Student: The target is a gammaproteobacterial protein with a fimbrial-type adhesion domain, and the binder is an antibody Fv.

Target: MSRTRASAAPQRGRAIALCMILLPWPWSALADGVVDLAGSVRPGTCEVHTEDQAKRVDLPRVQLHVIGAATGVVAATALDWEFRLVNCRGVRRVALVFAGPPHAAGQPQYANHGTATGVSLHLVEQGSEAVMPAAGHHASLAVASGAATYQGRSYFYRHNGSPLQHGSFKSAATVVVTYD

Starting binder: VH: QVQLTESGPGLVAPSQSLSITCTVSGFGFFASGAHWVRQPPGKGLEWLVVILSNGKKNYNSALKSRLSISKDNSKSQVFLKMNSLQTDDTAMYYCARGASMSYWGQGTTLTVSS VL: DIELTQSPATLSVTPGDSVSLSCRASQSVDNELHWYQQKSHESPRLLIKYIDTLNSGIPSRFSGSGSGTDFTLSINSVETEDFGMYFCQQDLSYPRTFGGGTKLEIK

This is the structural model for those sequences.
């Protein structure tokens, strides 16, 4: 048993290195999934809420027949999430940009890096249901009482041009916060 | 509808350990952490511990040495253990989830008595 | 730890009165201040989140205000079902903490 601890890597990284925690579920009859939301705050005056730092969203376990064959959002897989900024000083508005690897060029869905096929991740704003494209989604939030909260929703998305196969589901999005 | 249900032993002798379970029933999972809160008879609410979706944990400072929390996502369950029980640990124990602890279970009563 | 001090400890009123309950934090909690109601033999119920936002299904006679360290829950025209305990709670930093509660009782 070796106790190597290589020295820590330099960490001047710009993005939060929430590397994949991979626990694939190859035995699942359902697409069980995890979505990691990695946030970074550009130089400014807000902080990410303690519960939203390196946020992980557990997706609902879904039987394949619920996903079905028709292309589109799988409504039964709706899952609400929040991204919260606190301790904001001297700013009245914040700008957020959500992005990540797309399922396919020109499509708004986020890629699945797991073993399941025929599905991807679809993100929208709560309330409006405005699509959050993987290529980049811009939002502007007013700061009130030193804070701002973004309310999002995720769904599985069925791509009927690919076979629907059981497996793991893993996706990731990055949010970058800037100030006006 | 999402429901939270606590289950536990009810009556326990001093110096023993508490083990209680919170189960989510119905459809839905939460992006927020799972919290435990207790309430001694006739008294206020005391926050105990949280386990976040990413597995990180945070504890009430005064009770940290006696508490442990874990989860089993495949069963939608969260587990609380508390060691070295004393009579002043007698309370209603609640699990709470959702942003701003918006969902609460009905609670399970623990009585610590010899 | 952020300490929350609620006052008064008990508030006796007649239905139809309007009341204000106070919560003071030992340091700033930004907007991470929430209010819960607990009736006898019931679980706590979220009333107001983020200082002033009503939770779904909560009557409009409840409102919240304040900033930083001083917060107020107001009930306009108290109804008989409003009697019970009221707690504030901060969610800015760990450990999460509750106030000691205010009992709203019939006069």

Where is the site?

Tutor: It spans a short helix around E51, strands carrying K55 to D58 and L79 to R84, and nearby loops. H: and L: mark the binder's heavy and light chains, each numbered sequentially; unprefixed residues are the target's. Every structure and outcome here is computed by modelling rather than measured.

Student: L:N31 rests on A147 and L:L92 on V86, while L:D91 bonds to H49 and pairs with R84 near like-charged E51. Do L:N31I, L:D91N and L:L92S leave binding unchanged?

Tutor: No, predicted binding goes down, so the start remains the running best. No reliable pose emerges; losing both a salt bridge and a greasy contact may be responsible.

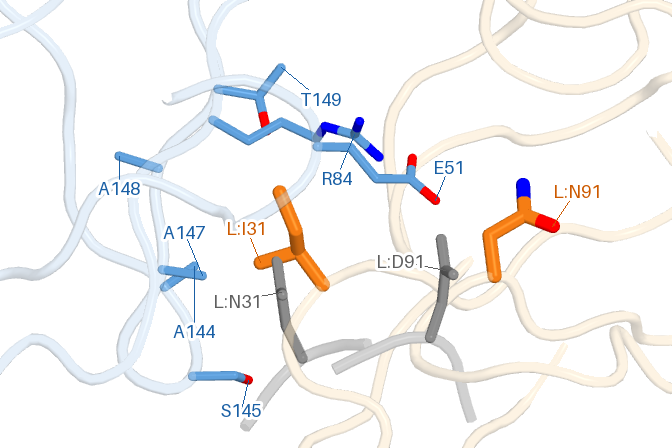
L:N31I and L:D91N near E51, R84 and A147, with old side chains gray, new ones orange and target residues blue. In every panel, a dashed line is a polar contact in that particular model; the text counts only contacts that most of the models share.

Student: H:L52 lies against E51, L:D30 bonds to N87's backbone, and L:L92 touches V86. H:L52F, L:D30E and L:L92F would impair recognition. True?

Tutor: True, as modelled, and the placement is uncertain. Each replacement is larger, so crowding is plausible.

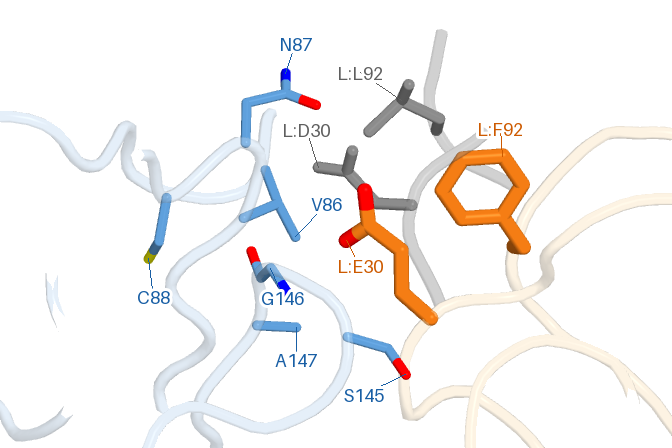
L:D30E and L:L92F beside V86 and N87.

Student: H:A31 nestles against V57 and W81, and L:D91 pairs with R84. Is the variant with H:A31Y and L:D91S better or worse?

Tutor: Worse, by prediction, with no dependable pose. Tyrosine may not fit, or the lost charge may matter.

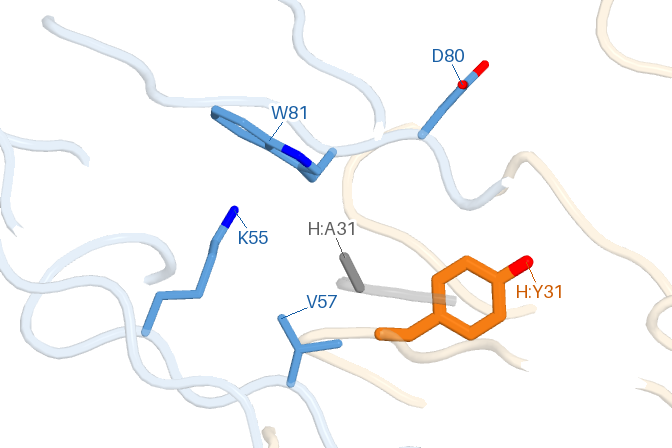
H:A31Y near V57 and W81.

Student: In the CDRs, H:F29 touches P60, L:E32 touches H49 and V86, and L:N55 has no stable contact. How would H:F29Y, L:E32Q and L:N55E fare?

Tutor: Likely far better, making this the running best. L:Q32 hydrogen-bonds to H49, H:Y29 grazes D58 and L79, and L:E55 makes no lasting contact. L:K49 now pairs with E82, and L:Y94 bonds to E51. A neutral amide may suit this acid-rich site, though no replacement is isolated.

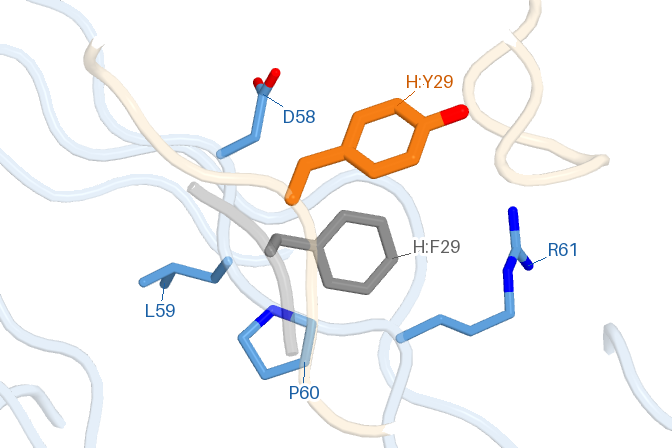
H:F29Y near D58 and P60.

Student: H:F30 now leans on L79, and L:D30 holds N87's backbone and touches G146. Rate H:F30I with L:D30R as positive, negative or null for affinity.

Tutor: Negative, most likely. L:R30 pairs with E47, but H:I30 only skims L79 and D80, and the binder shifts, pulling H:S53 from R56 and D58. The new salt bridge apparently cannot repay those losses.

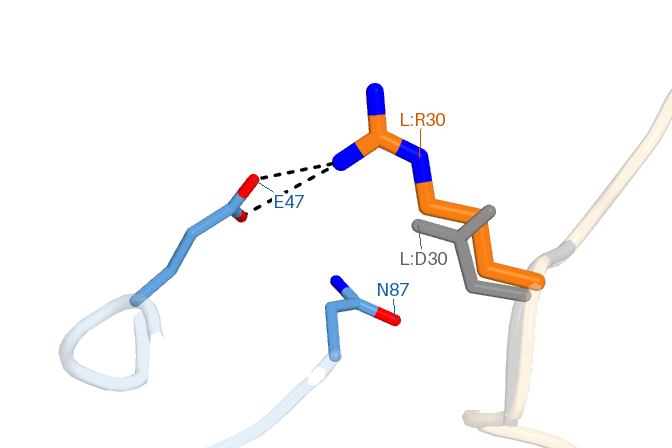
L:D30R near E47 and N87, with the old binder laid onto the new pose.

Student: L:Q32 bonds to H49, and L:Y50 bonds to E82 while touching R84 and T149. Do L:Q32N and L:Y50F leave binding unchanged?

Tutor: No, predicted binding falls sharply, with no trustworthy pose. Shortening the amide and removing the hydroxyl could break both hydrogen bonds.

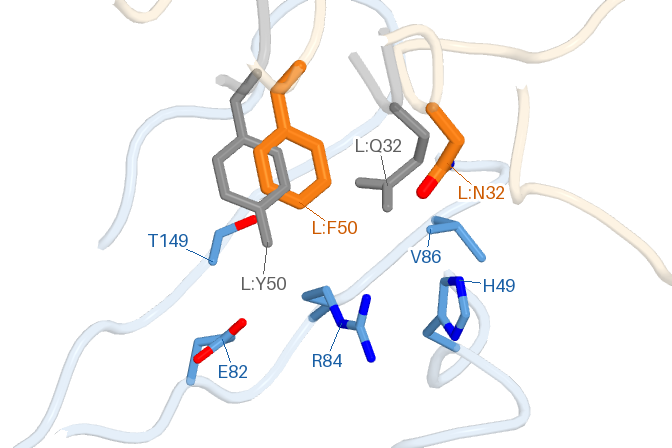
L:Q32N and L:Y50F near H49, E82 and R84.

Student: H:Y29 grazes D58 and L79, H:S32 grazes E51, and L:L92 touches V86. H:Y29L, H:S32N and L:L92N would impair recognition. True?

Tutor: True, in the prediction. H:N32 bonds to E82 and L:N92 to N87, while H:L29 loses touch. The binder moves, and H:S53 and L:D30 give up hydrogen bonds, which probably outweighs the gains.

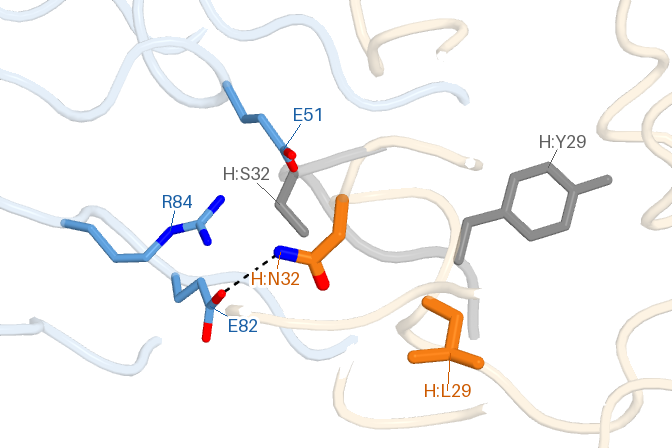
H:Y29L and H:S32N with E51, E82 and R84, the old binder laid onto the new pose.

Student: In CDR-H3, neither H:M101 nor H:S102 consistently reaches the target. Do H:M101L and H:S102Q leave the binder better or worse?

Tutor: Better, as computed, and both carry forward. H:Q102 merely brushes E82, H:L101 stays out of contact, and L:K49 loses its salt bridge, so the contacts don't explain the gain.

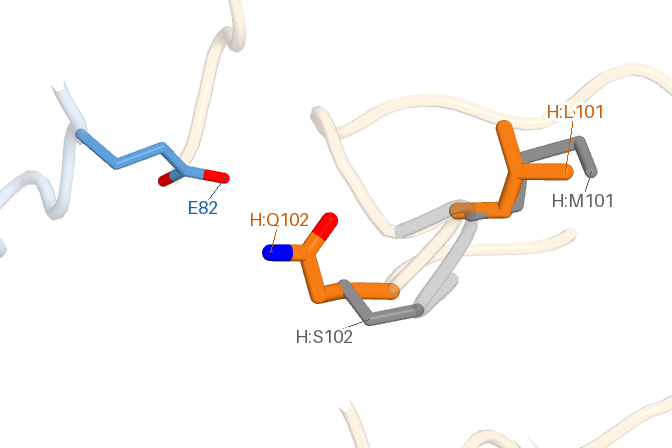
H:M101L and H:S102Q near E82.

Student: H:A31 now lacks steady contact, and H:A99 just brushes E82 and R84. How would H:A31G with H:A99Y fare?

Tutor: Likely better, giving a new running best. H:Y99 bonds to K55 and lies against W81, E82 and R84, while H:G31 skims R56 to D58. L:K49 regains E82, though L:D91 lets go of R84. A longer polar side chain may fill space alanine left empty, but glycine could contribute too.

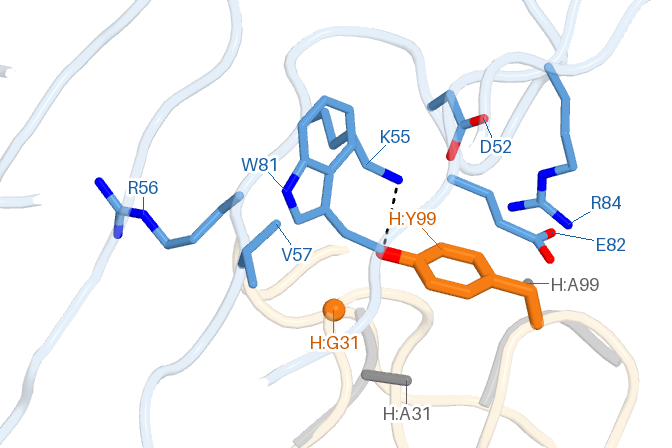
H:A31G and H:A99Y among K55, V57, W81, E82 and R84.

Student: H:N54 bonds to A54's backbone, and L:L92 touches V86. Rate H:N54Y with L:L92Q for affinity.

Tutor: Strongly negative, most likely. H:Y54 rests on A54 and R56 without the hydrogen bond, and H:S53 stops packing against R56. L:Q92 trades V86 for a bond to N87. The ring may intrude on its neighbour, and glutamine may cover valine poorly.

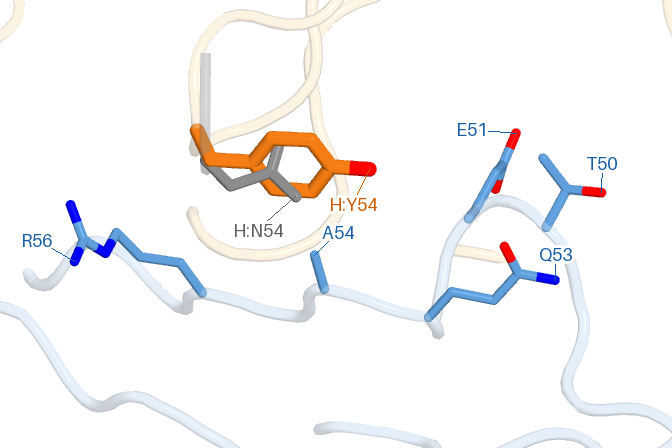
H:N54Y beside A54 and R56.

Student: L:Y50 bonds to E82 and touches R84; L:Y94 bonds to E51. Do L:Y50V and L:Y94F leave binding unchanged?

Tutor: No, modelled binding drops steeply. L:V50 loses contact, while L:F94 still touches E51 but cannot hydrogen-bond. Both carboxylates lose a hydroxyl partner, the probable cause.

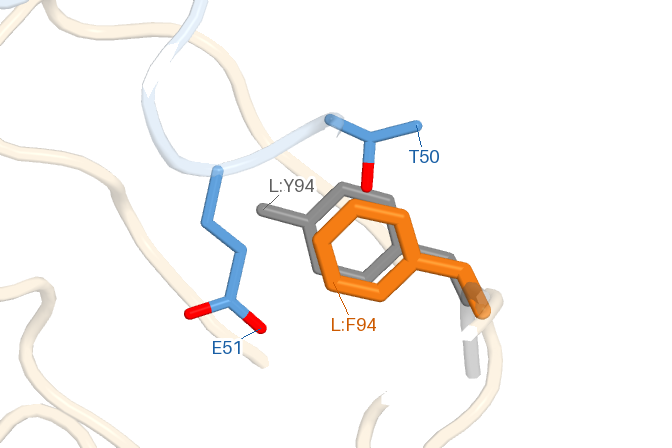
L:Y94F beside T50 and E51.

Student: H:G28 brushes P60, and H:Y99 spans K55, W81, E82 and R84. H:G28Y with H:Y99N would impair recognition. True?

Tutor: Not true; predicted recognition stays about steady, and the running best stands. H:Y28 finds no stable partner, and H:K71 and H:N73 release D58. H:N99 bonds to E82 and touches R84, suggesting a smaller polar group can also serve.

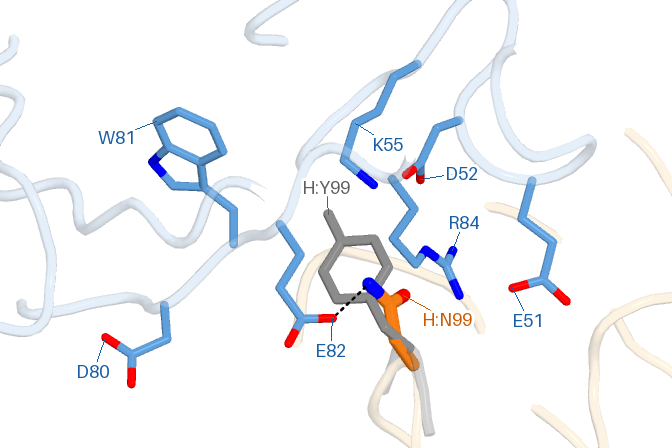
H:Y99N near K55, W81, E82 and R84.

Student: H:H35 grazes E51, and L:L92 touches V86. Are H:H35N and L:L92V better or worse?

Tutor: Worse, by prediction. Neither new residue keeps contact, presumably because both are too short.

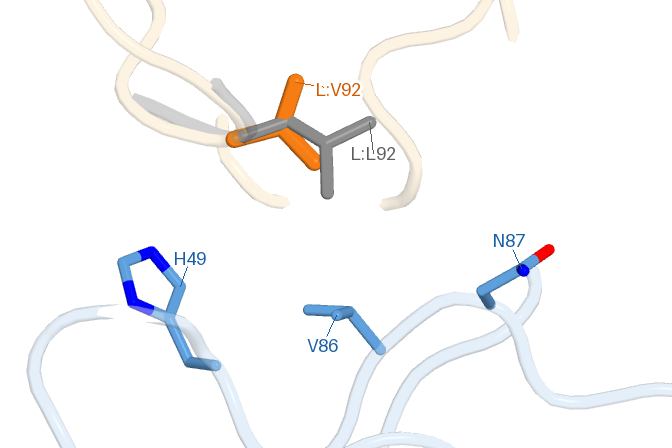
L:L92V near H49, V86 and N87.

Student: H:G31 skims R56 to D58, and H:Y99 bonds to K55 and packs around W81. How would H:G31I with H:Y99A fare?

Tutor: Likely worse. H:I31 has no lasting contact, H:A99 only brushes E82 and R84, and the binder shifts, taking H:F27 off P60, V62 and T77. Bulk at H:31 or lost reach at H:99 could be responsible.

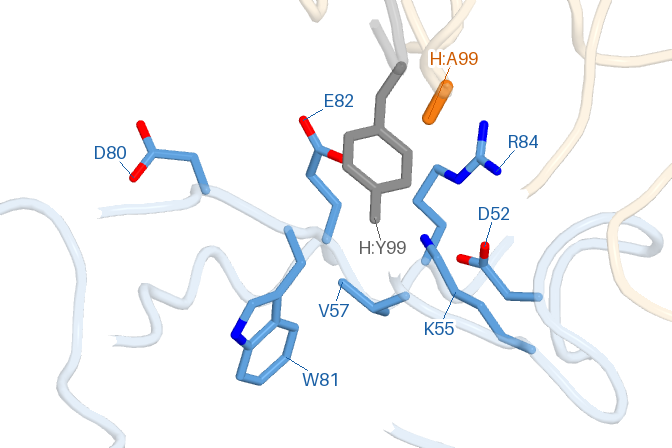
H:Y99A near K55, W81, E82 and R84.

Student: Which design is best overall?

Tutor: The one carrying H:F29Y, H:A31G, H:A99Y, H:M101L, H:S102Q, L:E32Q and L:N55E, predicted to bind far better than the start.

Final binder: VH: QVQLTESGPGLVAPSQSLSITCTVSGFGYFGSGAHWVRQPPGKGLEWLVVILSNGKKNYNSALKSRLSISKDNSKSQVFLKMNSLQTDDTAMYYCARGYSLQYWGQGTTLTVSS VL: DIELTQSPATLSVTPGDSVSLSCRASQSVDNQLHWYQQKSHESPRLLIKYIDTLESGIPSRFSGSGSGTDFTLSINSVETEDFGMYFCQQDLSYPRTFGGGTKLEIK

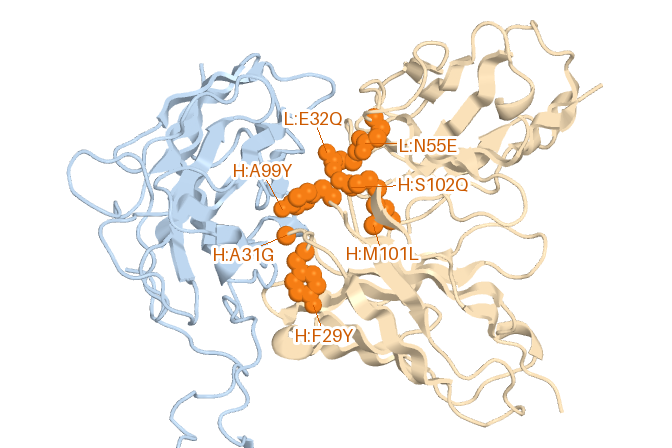
The final complex, with the target pale blue, the binder pale orange and side chains that differ from the start as orange spheres.

Student: What does this target want from a binder?

Tutor: The predictions favor hydrogen-bond donors and positive charges facing its acids: L:Y50 and L:K49 at E82, L:Y94 and L:R96 at E51, and H:S53, H:K71 and H:N73 at D58. They also favor glutamine at L:32 for H49, and H:N54 and L:D30 for exposed backbone.

Hydrophobic contact comes from H:F27 and H:F30 around L79 and from L:L92 on V86. H:31 seems best kept small, while H:99 accepts tyrosine or, apparently, asparagine.

They disfavor removing the light chain's interface hydroxyls, replacing L:L92 or L:D91, and gaining new bonds at the cost of H:S53's hold. Because replacements always come in groups, each preference remains an inference.